# Mutating an antibody Fv against Paenibacillus catechol 2,3-dioxygenase

Target, catechol 2,3-dioxygenase from Paenibacillus (possibly one domain of it): MTQTLTGIDHVQLPVSNLEQSIEWYGKMFGCTLLDNYGECAMLKLENGPNLMLWQSNDYSSAHFDKDGETMPVIFFRSNEIDLLARRLEEEQVRIVSFDDGGFAKFLKFYDINDNFIGVLQLAEA

Starting Fv, numbered sequentially along each chain: VH: QITLKESGPTLVKPTQTLTLTCTFSGFSIDERFISISWIRQPPGKALEWLALIIRSGKERNNPSLKSRLTVTKDTSKNQVVLTMTNMDPVDTATYYCARTKNLAYFDYWGQGTLVTVSS VL: DIQMTQSPSSLSTSVGDRVTITCRASQGVYRALAWYQQKPGKAPKLLIYEASRLESGVASRFSGSGSGTDFTFTISSLQPEDVATYFCQQYYNFPYTFGQGTKLEIK

Computed backbone of the complex, before any changes:
């Protein structure tokens, strides 16, 4: 079977204010701006696919529902999840959970655009 | 069982300072993602959020009342204290403390205490 | 501040009827919206959060929908114990703000 998909090119999130969201993602996560196209912008992550933010006035947000539970569409990888959690608390971000499953820590929160974001950090050997 | 109860004076004269204490049980203010809010309801009117305090002791106040409000906590006593200066008859209301979950909504409320401001 | 406007301000209807209450935000609050029930002389009780999520222990006849600026609260079949004032609350931005309330009575 020929593999017709070879990777994830980028991930997209809706935002209600593009410039504000670029600044917030930079401040909270260290994402750097690659390009701003006016109605969307590409942000660089250290590894993996880039993140595209799309200006939208519909107040839609990234999430899905599973049996009455709100689920994140995206899980980011982190090597500094405890620092991130502390930073989110200090900035009074709506954090839903921060759990330690032994093999990984899991952090779930809403960004300033109500996107439901998951973050995980694998345990080190 | 989670409970909250407001205590303090029910009658205050204009210009005086109101001090209300919220005593709660069944949880600790040191729990992550939990905060205590103060909310008031003037007779026959809408609820108004006043302030919250999180486990670090950091508070957030309604900007319309910011200079008049102070919220403090005493974790060992399971208490949160609201201080509101320069009371006026328009501040007559039922005052509630409530548990704020994830800086969002109020899942447990005290029974409320009516504070009347009158000479 | 985000203004929350409810409609209607009061409603009188019969047991078994479908009740609909609306809440409009002056600016978008996504799904950061809760609904409360307050009976006379009592503290408010949380019914719905995240616009549509039913709080644990709340009867399934209560529901909510909407996002952005327009939200709806529904009681599918009114019961005698549902006589109360109902109000919405946004928690997207500080200060948190409440609707003025809808007084529900049985005729």
């Amino acid at each position: 079977m020929t593999q017709t998909l070879t990777g994830i090119d980028h991930v997209q999130l809706p935002v209600s204010n593009l410039e504000q969201s670029i600044e917030w993602y930079g401040k909270m996560f260290g994402c750097t701006l690659l390009d701003n196209y006016g109605e969307c912008a590409m942000l660089k992550l250290e590894n993996g696919p880039n993140l595209m933010l799309w200006q939208s006035n519909d107040y839609s947000s990234a999430h899905f529902d599973k049996d009455g539970e709100t689920m994140p569409v995206i899980f980011f990888r982190s090597n500094e999840i405890d620092l991130l959690a502390r930073r989110l608390e200090e900035e009074q971000v709506r954090i839903v959970s921060f759990d330690d499953g032994g093999f990984a820590k899991f952090l779930k929160f809403y960004d300033i655009n109500d996107n439901f974001i998951g973050v995980l950090q694998l345990a080190e050997a | 069982q989670i409970t909250l109860k407001e205590s303090g004076p029910t009658l205050v004269k204009p210009t005086q300072t109101l001090t209300l204490t919220c005593t709660f049980s069944g949880f600790s203010i040191d729990e992550r993602f939990i905060s205590i809010s103060w909310i008031r309801q003037p007779p026959g009117k809408a609820l108004e959020w006043l302030a919250l305090i999180i486990r670090s002791g950091k508070e957030r106040n309604n900007p319309s009342l910011k200079s008049r409000l102070t919220v403090t906590k005493d974790t060992s006593k399971n208490q949160v204290v609201l201080t509101m200066t320069n009371m006026d008859p328009v501040d007559t209301a039922t005052y509630y403390c409530a548990r704020t979950k994830n800086l969002a909504y109020f899942d447990y409320w005290g029974q409320g205490t009516l504070v009347t401001v009158s000479s | 501040d985000i203004q929350m406007t409810q409609s209607p301000s009061s409603l009188s209807t019969s047991v078994g009827d479908r009740v609909t209450i609306t809440c409009r935000a002056s600016q978008g609050v996504y799904r950061a919206l809760a609904w409360y029930q307050q009976k006379p002389g009592k503290a408010p009780k949380l019914l719905i959060y995240e616009a549509s999520r039913l709080e644990s222990g709340v009867a399934s006849r209560f529901s909510g929908s909407g996002s952005g600026t327009d939200f709806t609260f529904t009681i599918s079949s009114l019961q005698p114990e549902d006589v109360a004032t109902y109000f919405c609350q946004q928690y997207y931005n500080f200060p948190y703000t409440f609707g003025q309330g809808t007084k529900l009575e049985i005729k």

All structures and binding effects here came from computed models of the complex, and none was measured.

## 1. L:Y30F

L:Y30 (L: and H: mark the antibody's light and heavy chains; target residues have no prefix) sat in CDR-L1, hydrogen bonding to S16 and lying against Y59, S60, N113 and D114.

With phenylalanine there, the modelled interface was about as good, and the starting design remained the parent sequence. The ring still touched Y59, N113 and D114, suggesting that it mattered more than the hydroxyl.

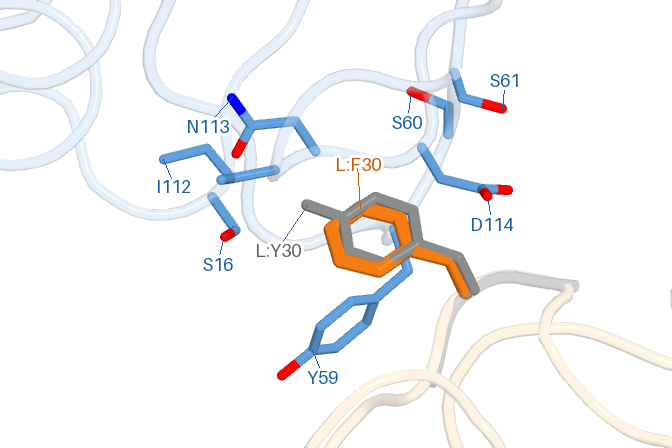
L:Y30F near S16, Y59, N113 and D114, with the old side chain gray, the new one orange and target residues blue. These views use one predicted model apiece and draw its polar contacts as dashes; a bond that most other predictions lack is treated as absent in the text.

## 2. L:G28I + L:E50W + L:R53L + L:Y91E

The L:G28 backbone hydrogen bonded to Y59, L:E50 grazed Y110, and L:Y91 rested on R94. In CDR-L2, L:R53 formed a salt bridge with D65 and contacted G68, E69 and T70.

This variant was far less likely to bind, by the model, and could not be placed reliably. Lost polar contacts or added bulk may have hurt, but no single mutation could be blamed.

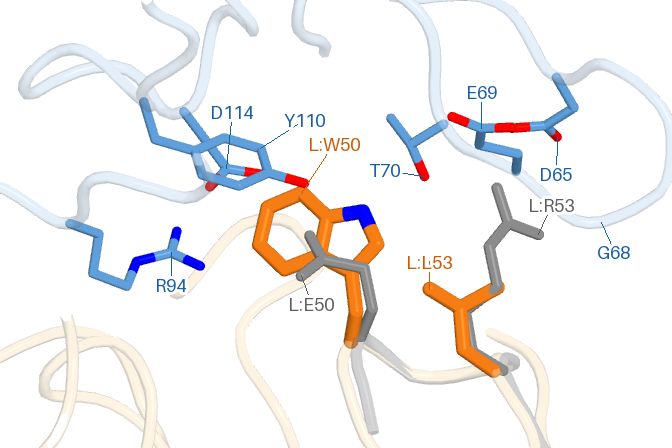
L:E50W and L:R53L overlaid on the parent pose, near D65, T70, R94 and Y110.

## 3. H:R55H + H:L103D

H:R55 in CDR-H2 made a salt bridge with E89, while H:L103 in CDR-H3 leaned against Q92.

The modelled interface deteriorated. H:H55 hardly reached E89, and H:D103 only brushed Q92 and R94. Elsewhere, L:R31 gained a hydrogen bond to S61 and L:Y30 lost contact with S60. From this variant alone, either the missing salt bridge or the lost leucine packing could have been responsible.

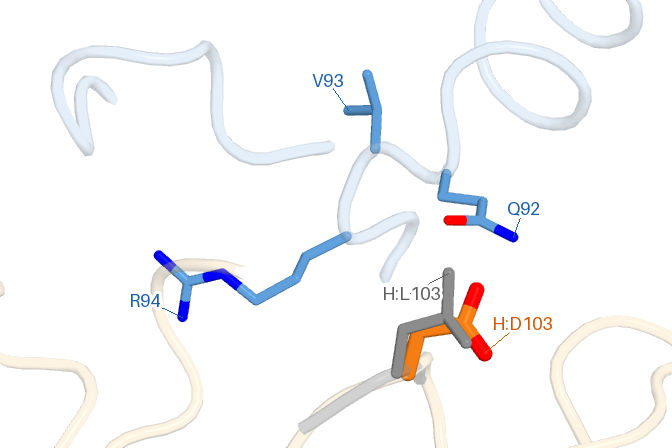
H:L103D beside Q92, V93 and R94.

## 4. H:K58R + L:R31L

H:K58 in CDR-H2 hydrogen bonded to the E90 backbone. L:R31 in CDR-L1 lay against H63 and hydrogen bonded to it.

By the model, binding became much less likely, and no dependable pose emerged. Leucine's side chain cannot hydrogen bond, and arginine has a bulkier tip than lysine, so either change might have disrupted a polar contact.

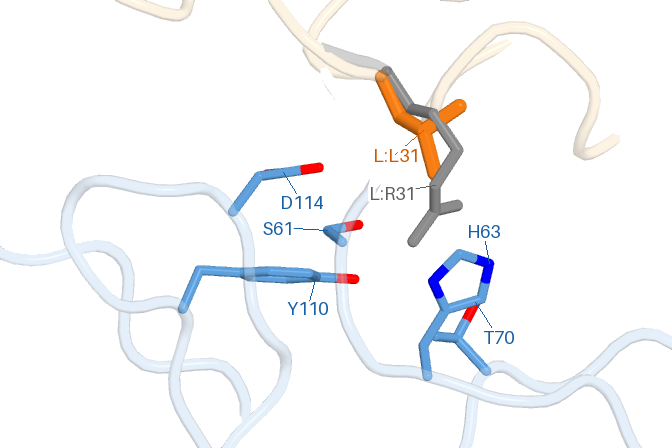
L:R31L overlaid on the parent pose, near S61, H63 and D114.

## 5. H:R55Y + L:Y92W

H:R55 paired with E89, and L:Y92 in CDR-L3 hydrogen bonded to the I112 backbone.

The modelled interface deteriorated sharply, leaving the antibody's placement uncertain. Tryptophan may have fitted poorly beside the I112 loop, or tyrosine beside E89, but the two effects were not separated.

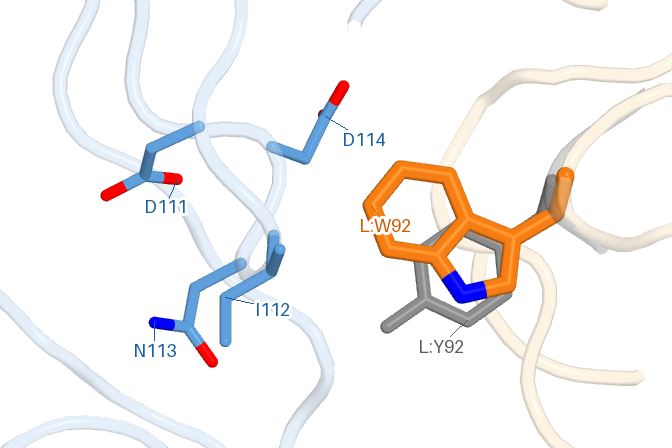
L:Y92W beside D111, I112, N113 and D114.

## 6. H:L52F + L:Y30H

H:L52 in CDR-H2 made only glancing contact with Q92, while L:Y30 bonded to S16 and sat between the loops carrying Y59 and N113.

The pair was about as likely to bind as the parent sequence, by the model, and was not kept. H:F52 settled against Q92. L:H30 retained most of the ring packing and hydrogen bonded to the backbones of Y59, S60 and N113, although L:G28 lost its bond to Y59. Gains and losses may have cancelled.

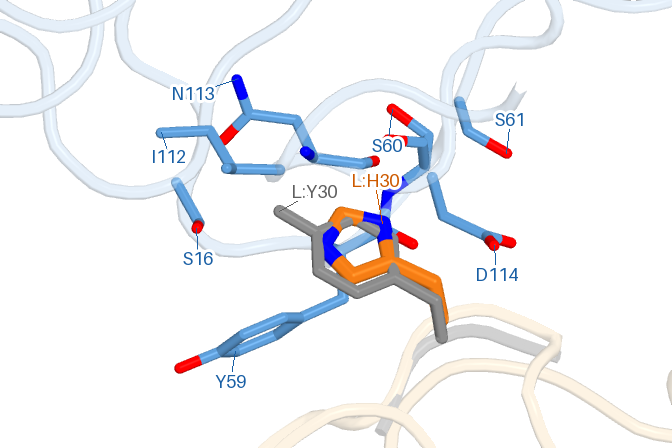
L:Y30H among Y59, S60, N113 and D114.

## 7. H:N102F

H:N102 in CDR-H3 lay against I95.

This mutation alone made binding far less likely, by the model. The phenylalanine rested on V96 instead, which H:F33 now touched too. Those contacts did not explain so large a loss, though a small polar side chain may suit this stretch of the target better than a bulky ring.

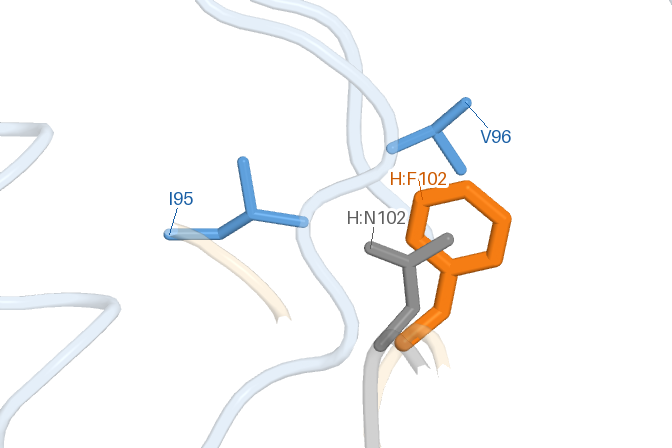
H:N102F next to I95 and V96.

## 8. H:F33L

The H:F33 ring in CDR-H1 spanned E89, I95, S97 and F98.

With leucine in its place, the modelled interface deteriorated. Only the I95 contact survived, so a broad aromatic face was probably needed to cover this patch.

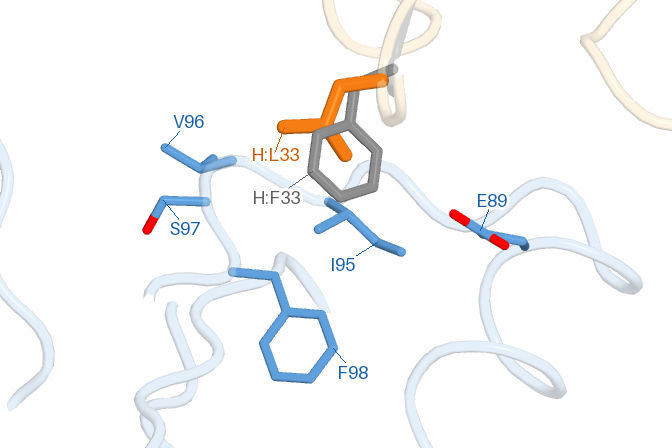
H:F33L with E89, I95, S97 and F98.

## 9. L:A32E

L:A32 in CDR-L1 was just within reach of R94.

The glutamate variant was much less likely to bind, by the model, and had no trustworthy pose. An acid beside arginine looks attractive, but D114 was also nearby. Repulsion, or the cost of burying a longer, charged side chain, may have outweighed any pairing.

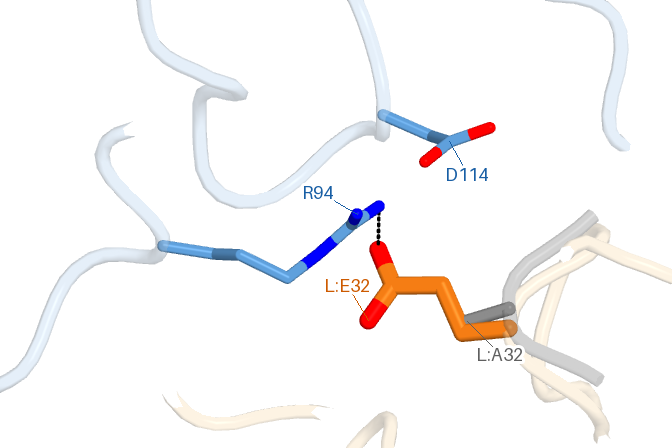
L:A32E near R94 and D114.

## 10. H:R55H

H:R55, the salt bridge partner of E89, was this time mutated alone.

The modelled interface held roughly level, and the parent sequence stayed. Histidine scarcely touched E89, so the salt bridge appeared dispensable. That pointed to H:L103D as the likely problem in variant 3.

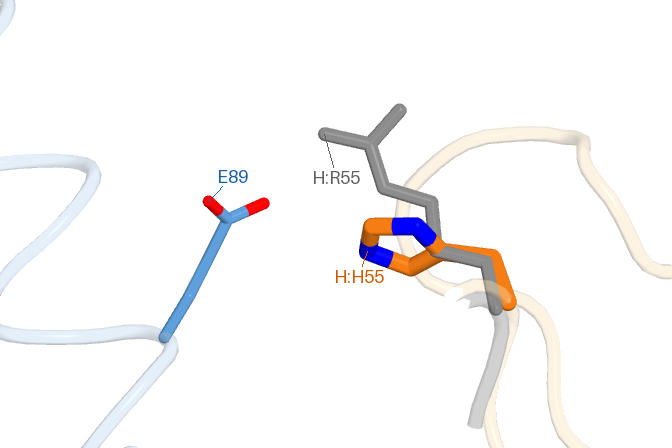
H:R55H beside E89.

## 11. H:R55N + H:N102I + L:Y30Q + L:R53K

In the parent sequence, H:R55 paired with E89 and H:N102 touched I95. L:Y30 lay between the Y59 and N113 loops, and L:R53 engaged D65 and G68 through T70.

A large deterioration of the modelled interface followed, with no reliable contacts to inspect. Losing the L:Y30 ring or the H:N102 amide would fit earlier results, but neither was isolated here.

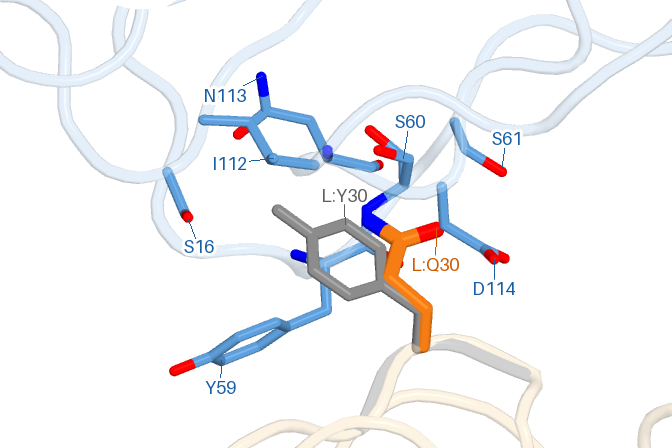
L:Y30Q overlaid on the parent pose, near S16, Y59, N113 and D114.

## 12. L:G28A

L:G28 in CDR-L1 used its backbone to hydrogen bond with Y59.

Adding a methyl group left the antibody less likely to bind, by the model. Alanine touched Y59, but the hydrogen bond was gone. Glycine's small size or backbone freedom probably allowed that bond to form.

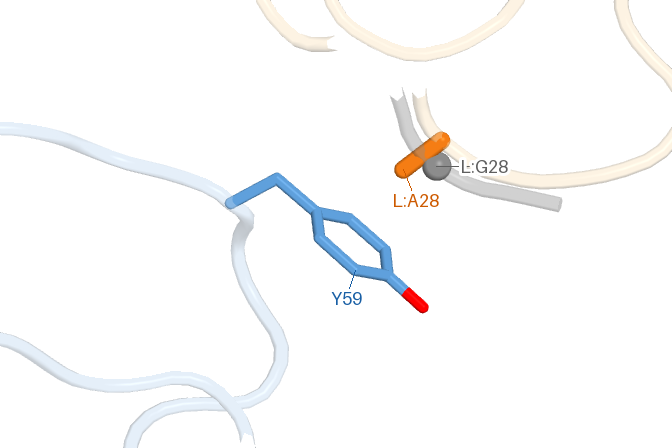
L:G28A beside Y59.

## 13. H:R60Y + L:G28A + L:Y30R + L:E50R

H:R60 in CDR-H2 hydrogen bonded to Q92, L:G28 to Y59, and L:Y30 to S16. L:E50 in CDR-L2 lightly touched Y110.

The modelled interface deteriorated severely, and the pose was uncertain. L:G28A had already been unfavorable alone, and losing the L:Y30 ring or reversing the L:E50 charge near R94 may have added to the damage.

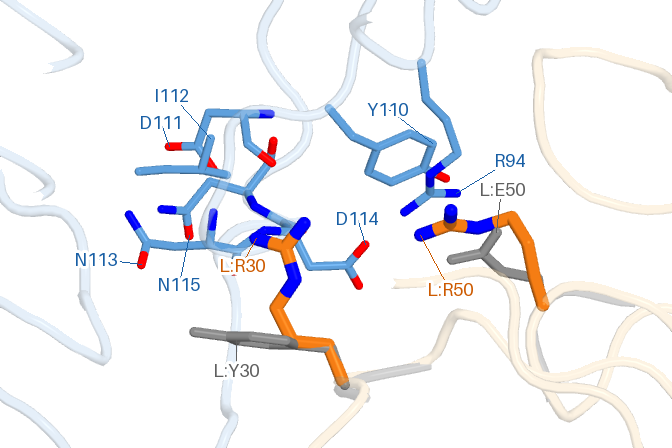
L:Y30R and L:E50R overlaid on the parent pose, near R94, Y110, N113 and D114.

## 14. L:A32P

The small L:A32 side chain made only marginal contact with R94.

With proline, the modelled interface improved, and this variant became the parent sequence. L:P32 sat against R94, H:S56 gained a hydrogen bond to E90, and L:Y92 gained packing with I112. Proline plausibly filled the space without glutamate's charge or length, and may also have steadied CDR-L1.

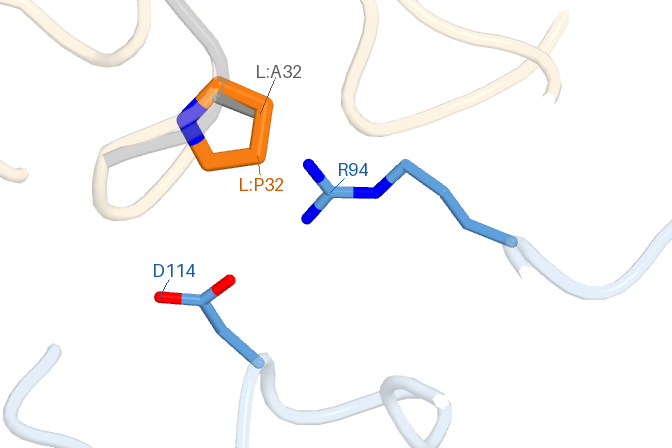
L:A32P near R94 and D114.

## 15. H:R32P + H:T100V + H:A104L + L:F94Y

In the new parent sequence, H:R32 in CDR-H1 rested on F98. Within CDR-H3, H:T100 had no consistent target contact and H:A104 skimmed R94. L:F94 in CDR-L3 just reached Q92.

The combination was more likely to bind, by the model, and all four mutations were carried forward. H:L104 now lay against R94 and L:Y94 against Q92, while H:P32 only grazed E89 and H:V100 made no lasting contact. H:F33 gained packing and a backbone hydrogen bond with E89 but left S97. H:I54 reached E90, and H:R60 let go of Q92. Closer packing from E89 to R94 was a plausible cause, though the credit belonged to the whole set.

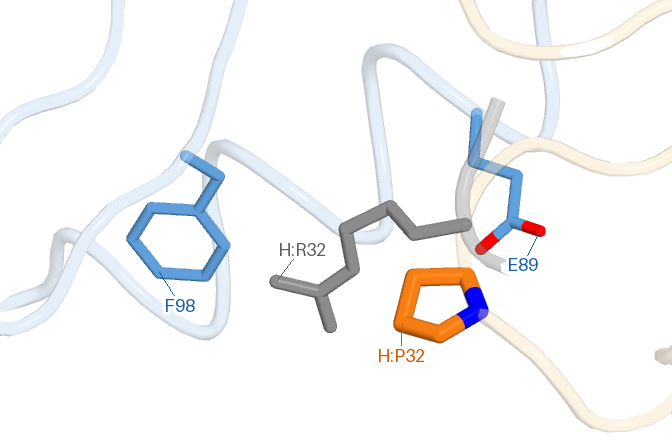
H:R32P near E89 and F98.

## 16. H:K101N + L:R53K

H:K101 in CDR-H3 had no persistent target contact. L:R53 by now hydrogen bonded to T70 and the G68 backbone.

The modelled interface improved, and both mutations were kept. H:N101 still lacked a steady partner, and L:K53 hardly touched T70. Elsewhere, H:L103 reached V96 and L:Y94 hydrogen bonded to Q92, while H:R55 lost packing with E89, and H:K58 and H:R60 lost salt bridges to E91. The mutated residues' own contacts did not explain the gain, which may have come from CDR-H3 settling differently.

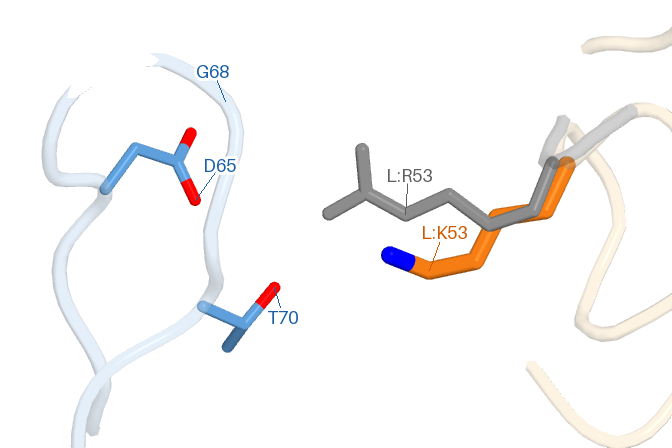
L:R53K near D65, G68 and T70.

## The final design and what the target favored

Variant 16 was the best overall and, by the model, far more likely to bind than the start. It carried H:R32P + H:T100V + H:K101N + H:A104L + L:A32P + L:R53K + L:F94Y.

Final sequence: VH: QITLKESGPTLVKPTQTLTLTCTFSGFSIDEPFISISWIRQPPGKALEWLALIIRSGKERNNPSLKSRLTVTKDTSKNQVVLTMTNMDPVDTATYYCARVNNLLYFDYWGQGTLVTVSS VL: DIQMTQSPSSLSTSVGDRVTITCRASQGVYRPLAWYQQKPGKAPKLLIYEASKLESGVASRFSGSGSGTDFTFTISSLQPEDVATYFCQQYYNYPYTFGQGTKLEIK

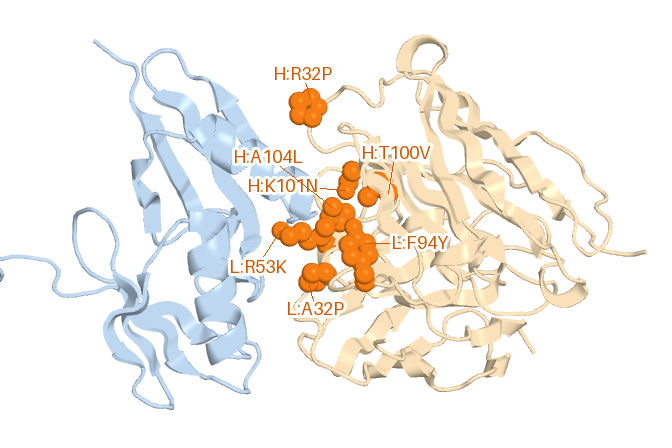
The whole final complex, with the target pale blue, the antibody pale orange and side chains that differ from the start as orange spheres.

The predictions favored close, largely uncharged packing along the target's E89 to F98 stretch. H:F33 covered E89, I95 and F98 with an aromatic ring, and the small, polar H:N102 hydrogen bonded to the I95 and V96 backbone. Nonpolar L:P32, H:L103 and H:L104 surrounded R94, with L:E50 supplying a salt bridge, while L:Y94 engaged Q92.

Around Y59 and I112 to D114, they favored keeping L:G28 as glycine and a ring at L:Y30, where phenylalanine and, in a paired variant, histidine were tolerated. L:R31, L:Y92 and H:K58 kept polar contacts with the target, though they were only mutated in combinations.

The predictions disfavored a bulky ring in place of H:N102, leucine in place of H:F33, and an acid in place of L:A32 or, probably, H:L103, despite the nearby R94. The starting salt bridges to E89 and D65 seemed to matter less than a snug fit and backbone hydrogen bonds.